The binder covered a largely helical surface of the archaeal ribonuclease VapC, where leucines, an isoleucine and a tryptophan lay among charged side chains and short loops. Every structure and outcome described here reflects a computational model's view of the interface, and none comes from a laboratory measurement.

The target sequence: MVEKKYVDVNIFVYWLAKHPEYGEKAREWIRRIEHSRRGEYITSALTLYELAVILSGLTGKNLREERLVKTIIDAVTKLPSLEVVALKWEDHVRALELMQKHSLDYEDSLHLATALRSKATKIISNNKDFDKTPIKRIF

The starting design, a 67-residue minibinder: NEGVENVKRMVKYLIKLIKELLKEGASDSDRKDVKRLYDFISVLAGLNGIENDDVRELRRLYREIMQ

Computed backbone of the complex, before any changes:
């Protein structure tokens, strides 16, 4: 059985934006993903959208910059071993329950809902708010 | 502005990474990682009109490591 790990958006942010504290750690996770088998690491289609918003904002741009959005989407989707799972409308409904149960914000709850539906056993994230949830957080 | 400064920092950190990889001996995996970072960061530099010595050095280092 292949253990499935859900990759949170902040890993990709730290990697691409070269975060001064967490950038090298994130690069190490990207290398593990690169050398893994497909099915071991997943993320959500939501992650792609959030990444584009965060990175465009950090650099004074916005989602009208087609070349910028393309480079962000390509950087993640061209990781051949990373599986990007669909965000389902049911994940949004489940997220409302998870927000209340675990005191998470909506975006974190969407990631959690998708991770649980996909049967991920761990979440790779620097966000300690996930420590209050049934999924094990590693970073 | 803050966005431009963030891009300048990204450029400098990528320069440092490429120099370290060239010194250690870059693998094919290293080159793939560098290409993904460069594709992103170079577009950002262009969009922000950043044409300085660091961007020129990054371009030279990128050509060297990708050979």

The binder's first helix lay against target Ala17, Lys18, Pro20 and Thr59. Its second helix set Leu37, Phe40 and Leu44 against mostly nonpolar residues, while Asp30, Asp33 and Arg36 formed salt bridges with target Arg31, Arg27 and Glu34, respectively. Each variant carried a single substitution and was compared with the template, meaning the best design up to that point.

## Gly46→Glu

Gly46→Glu, in the binder's second helix, increased predicted affinity greatly. Glycine had made no steady contact with the target, whereas glutamate formed a salt bridge with target Arg67. The new charge pair probably explained the gain, though glutamate also suits a helix better than the flexible glycine does. This variant became the template.

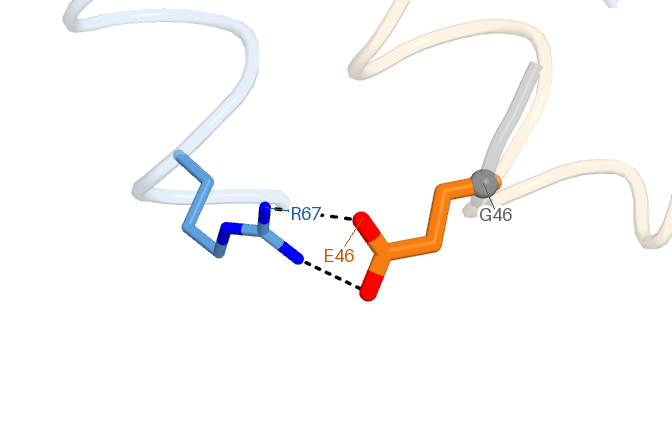
Gly46→Glu beside target Arg67, with the old residue in gray, the new one in orange and the target in blue. The close-ups each come from a single predicted structure, whose polar contacts are dashed; a bond that most other predictions lack is treated as absent in the text.

## Ser29→Lys

Predicted affinity decreased with Ser29→Lys, near the start of the second helix. Serine had only grazed target Glu34 and His35, while lysine rested against His35 and hydrogen-bonded to it. These added contacts did not explain the loss, although holding a long, flexible side chain in place may have cost more than it returned. The template kept serine.

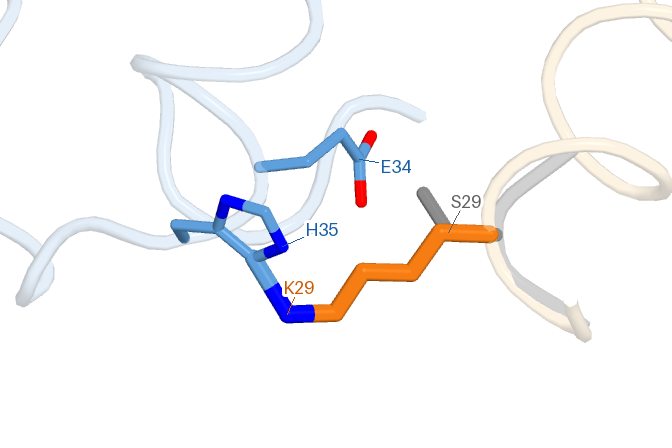
Ser29→Lys with target Glu34 and His35.

## Asp39→His

Asp39→His, midway along the second helix, decreased predicted affinity and was set aside. Both side chains merely brushed target Thr71, so direct contacts offered no explanation. The loss of negative charge or the bulk of the ring may have mattered.

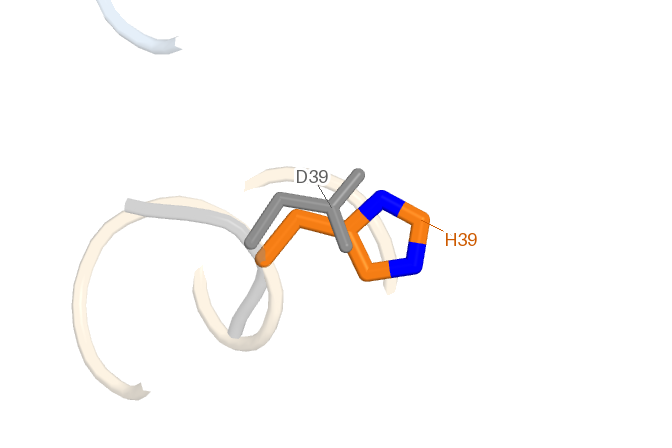
Asp39→His, with no target residue near enough to be drawn.

## Tyr13→Ala

In the first helix, Tyr13→Ala brought a large increase in predicted affinity. Tyrosine had leaned on target Lys18 and Pro20. Alanine kept the Lys18 contact, and binder Arg9 now lay against Pro20. A plausible reading is that the aromatic ring had crowded this target loop, and that a methyl group let the helix sit more comfortably. Ala13 joined Glu46 in the template.

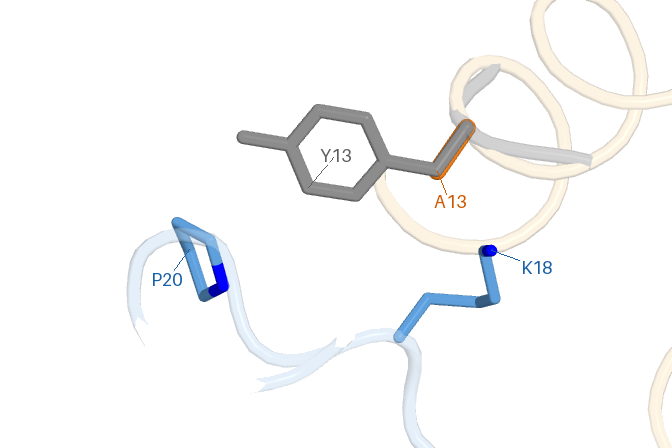
Tyr13→Ala with target Lys18 and Pro20.

## Phe40→His

With Phe40→His, in the second helix, predicted affinity decreased sharply. Phenylalanine had nestled among target Leu16, Leu55, Leu68 and Ile72, but the histidine variant could not be placed on the target with confidence. A smaller, polar ring was probably a poor match for this hydrophobic patch, whose side chains offer its nitrogens no hydrogen bonds. Phenylalanine stayed.

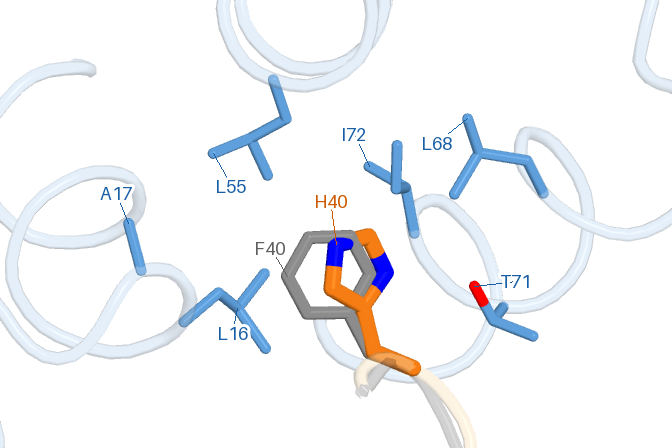
Phe40→His, with the variant laid onto the template's pose, among target Leu16, Ala17, Leu55, Leu68, Thr71 and Ile72.

## Phe40→Asn

Phe40→Asn produced a large decrease in predicted affinity. Asparagine gave up the ring's contacts with the target leucines and Ile72 and only skimmed Thr71, while binder Arg9 lost its contact with target Pro20. Taken with the histidine result, this suggested that the patch needed a large nonpolar side chain to cover it. The template was unchanged.

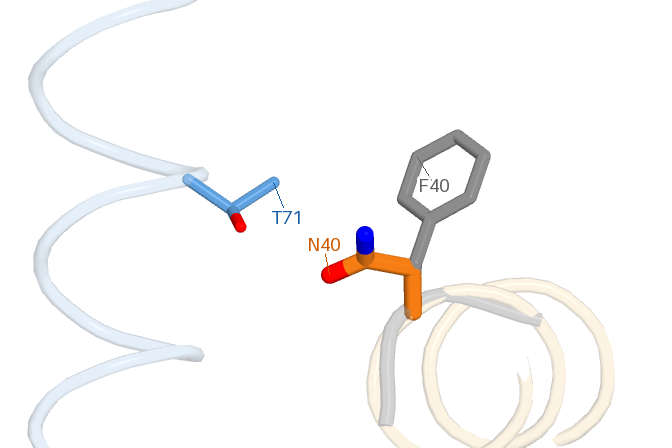
Phe40→Asn near target Thr71, with the old binder laid onto the new pose.

## Asp39→Tyr

When the template received Asp39→Tyr, predicted affinity decreased steeply. Aspartate's faint contact with target Thr71 gave way to a tyrosine with no steady partner, and binder Arg9 parted from target Pro20. So slight an original contact could hardly account for the result, and the substitution may instead have disturbed how the binder sat. It was not kept.

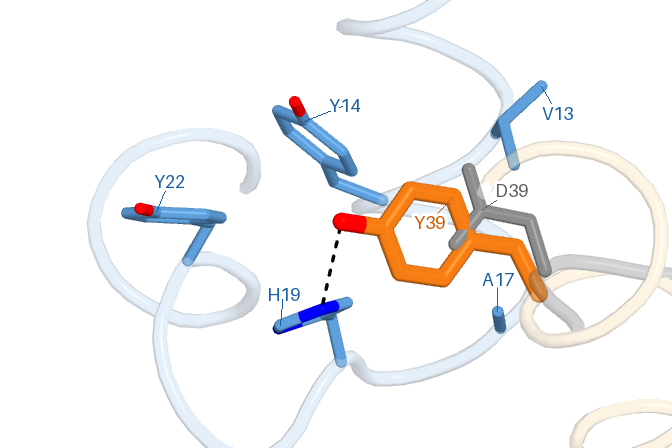
Asp39→Tyr, with the old binder laid onto the new pose and target Val13, Tyr14, Ala17, His19 and Tyr22 drawn.

## Asp39→His alongside Ala13

Asp39→His, repeated on the template that now carried Ala13, decreased predicted affinity greatly. Histidine found no lasting target contact, the binder shifted on the surface, and its Arg9 no longer touched target Pro20. Every replacement tried here had exchanged a small acid for a largely neutral ring, so the effects of size and charge could not be separated. Aspartate remained.

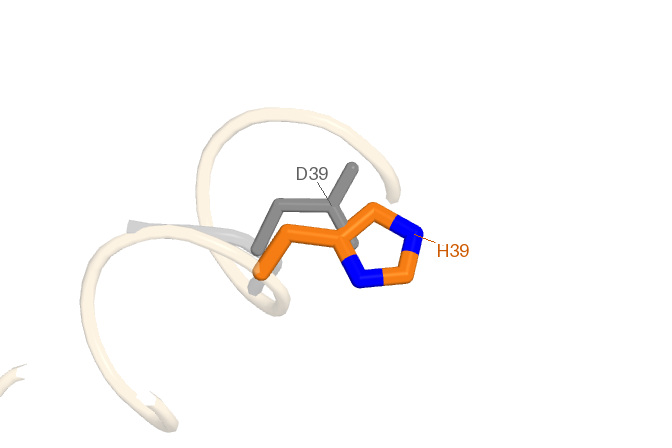
Asp39→His, with the old binder laid onto the new pose and no target residue close enough to draw.

## Asn52→Asp

Asn52→Asp left predicted affinity about the same. The position lay in a binder loop, where neither residue engaged the target consistently, so the added negative charge presumably had no partner across the interface. The template retained asparagine.

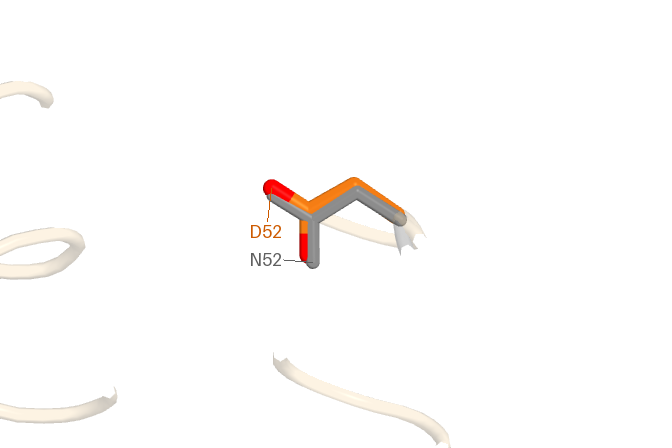
Asn52→Asp, with no target residue within drawing distance.

## Arg63→Lys

In the third helix, Arg63→Lys made no appreciable difference to predicted affinity. Neither side chain had a stable contact with the target, and the exchange preserved the positive charge, which likely explained the indifference. Arginine was kept.

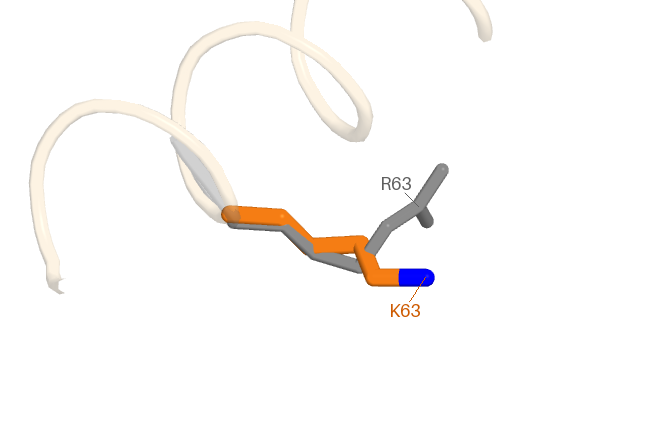
Arg63→Lys, with no target residue close enough to appear.

## Asp33→Glu

After Asp33→Glu, in the second helix, predicted affinity held roughly level. The longer acid kept the packing and salt bridge with target Arg27 but lost aspartate's hydrogen bond to target Trp15. Elsewhere, binder Arg36 gained contact with target Ala75, binder Asp30 lost its salt bridge to target Arg27, and binder Leu37 left target Lys18. The rearrangements apparently had little net effect, and aspartate stayed in the template.

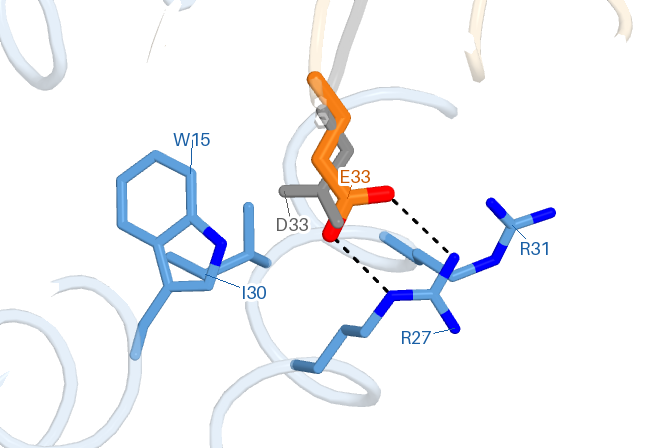
Asp33→Glu with target Trp15, Arg27, Ile30 and Arg31.

## Leu44→Ala

Predicted affinity increased with Leu44→Ala, one helical turn beyond binder Phe40. Leucine had touched target Thr59 and Leu68, and alanine reached only Thr59. Other binder residues gained contacts, however: Arg36 with target Ala75, Asp39 with target Thr71, and Phe40 with target Thr59. The smaller side chain may have let the second helix settle closer along its length. Ala44 was carried forward with Ala13 and Glu46.

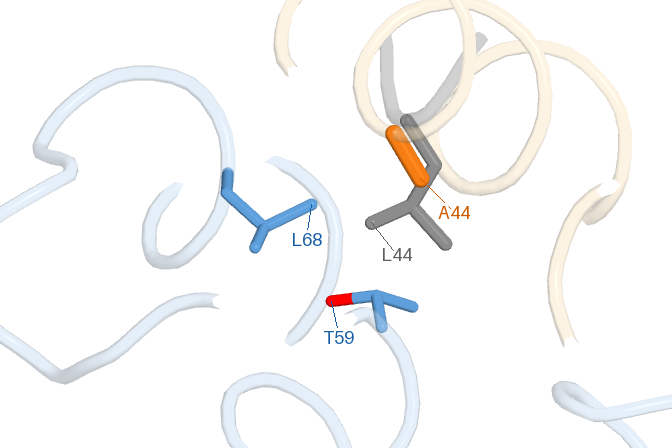
Leu44→Ala with target Thr59 and Leu68.

## Asn48→Gln

Asn48→Gln, at the end of the second helix, left predicted affinity essentially unchanged. Both amides hydrogen-bonded to the backbone of target Thr59. The longer glutamine also lay against target Lys61, but binder Met10 lost touch with target Thr59, perhaps offsetting that gain. The substitution was not adopted.

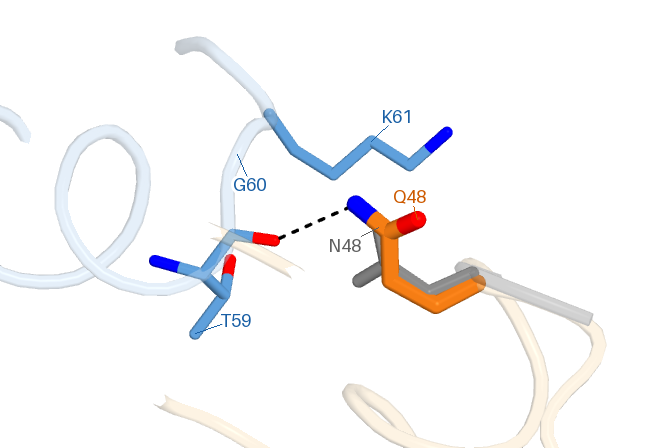
Asn48→Gln with target Thr59, Gly60 and Lys61.

## Glu46→Arg

Glu46→Arg caused a large decrease in predicted affinity. Glutamate had paired with target Arg67, whereas the arginine variant had no reliable placement from which to read contacts. Reversing the charge probably turned attraction into repulsion, a reading consistent with glutamate's earlier advantage over glycine. The template kept Glu46.

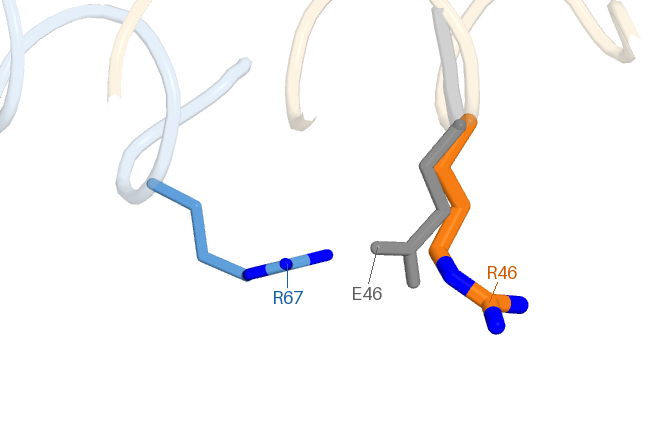
Glu46→Arg beside target Arg67, with the variant laid onto the template's pose.

## Leu37→Phe

With Leu37→Phe, in the second helix, predicted affinity stayed much as it was. Phenylalanine preserved leucine's contacts with target Trp15, Leu16 and Lys18 and extended to Arg27, while binder Met10 came away from target Thr59. The site seemed to accept either hydrophobic side chain without rewarding extra bulk, and leucine remained.

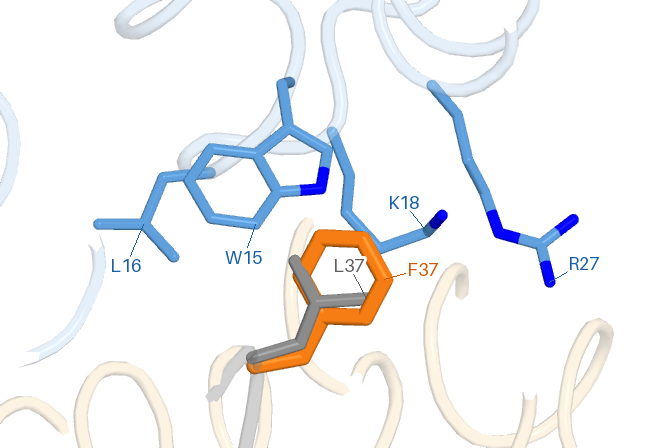
Leu37→Phe with target Trp15, Leu16, Lys18 and Arg27.

## Met10→Asp

Met10→Asp, in the first helix, decreased predicted affinity. Methionine had spanned target Ala17 and Thr59, but aspartate touched only Ala17. Neighboring binder Arg9 also lost its hydrogen bonds to the backbone of target Ala17 and Lys18. A short, charged group is costly to shield from water and was probably a poor substitute for methionine's nonpolar reach. The template retained Met10.

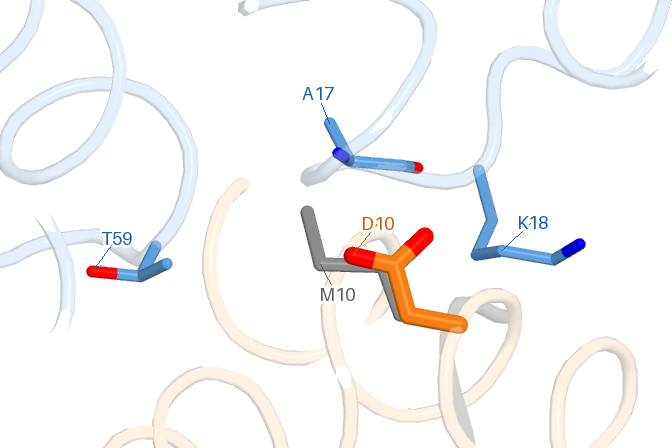
Met10→Asp with target Ala17, Lys18 and Thr59.

## Asp33→Glu alongside Ala44

On the template containing Ala44, Asp33→Glu led to a decrease in predicted affinity. Glutamate maintained the hydrogen bond to target Trp15 and the interactions with Arg27, and added packing against Trp15. Binder Arg36 traded its contact with target Ala75 for a hydrogen bond to the backbone of target Lys78, and binder Arg9 lost its bonds to the backbone of target Ala17 and Lys18. These more distant losses may have outweighed the gains, suggesting that this template had less room for a longer acid than the earlier one. Aspartate was kept.

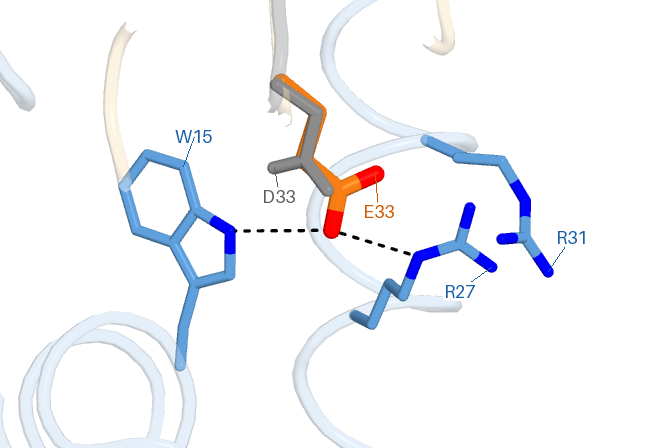
Asp33→Glu with target Trp15, Arg27 and Arg31.

## Gly3→Ala

Predicted affinity was little changed by Gly3→Ala, near the start of the first helix. Glycine had sat at the fringe of target Leu58, Thr59 and Gly60, and alanine rested against Thr59. This small peripheral contact appeared to add little, and the template kept glycine.

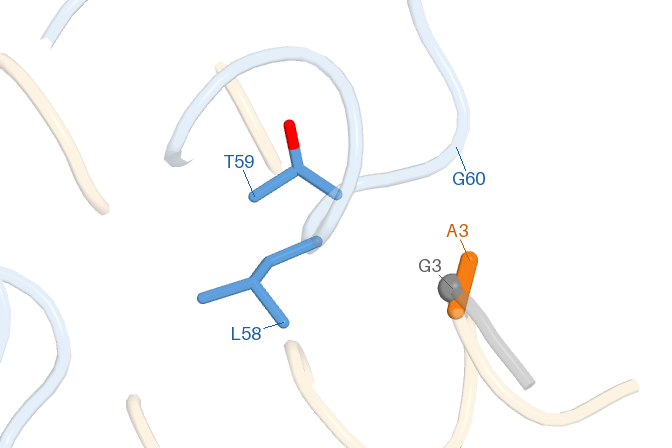
Gly3→Ala with target Leu58, Thr59 and Gly60.

## The resulting design

The best design combined Tyr13→Ala, Leu44→Ala and Gly46→Glu. Its predicted affinity was far higher than that of the starting design, and its interface was modelled with confidence.

Its sequence: NEGVENVKRMVKALIKLIKELLKEGASDSDRKDVKRLYDFISVAAELNGIENDDVRELRRLYREIMQ

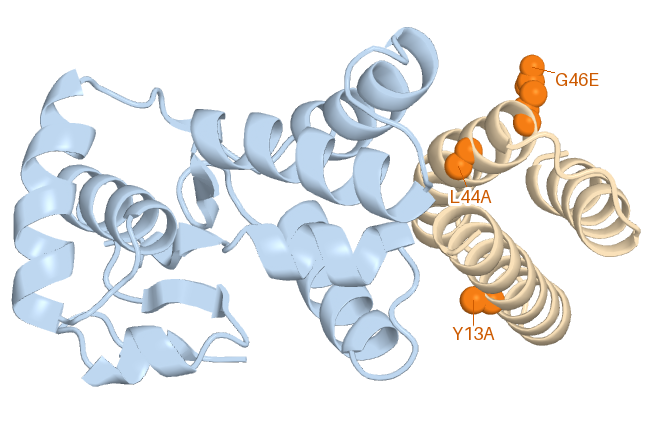
The final complex, with the target in pale blue, the binder in pale orange and the side chains that differ from the start as orange spheres.

## What the predictions favored

The predictions favored a second helix with a large hydrophobic side chain, Phe40, on target Leu16, Leu55, Leu68 and Ile72, and an acid, Glu46, facing target Arg67. Leucine and phenylalanine served about equally at binder position 37. Aspartate was the safer choice at position 33, beside target Trp15 and Arg27, and was preferred at 39 despite its modest contact. In the first helix, the long nonpolar Met10 was favored between target Ala17 and Thr59. Binder Arg9, Asp30 and Arg36 supplied further polar contacts, although no substitution tested them directly.

Small side chains were favored at binder positions 13 and 44, where alanine probably allowed a closer fit. The choices to avoid, as far as these predictions showed, were bulk at those positions, polar residues at 40, rings at 39, a positive charge at 46, aspartate at 10 and lysine at 29.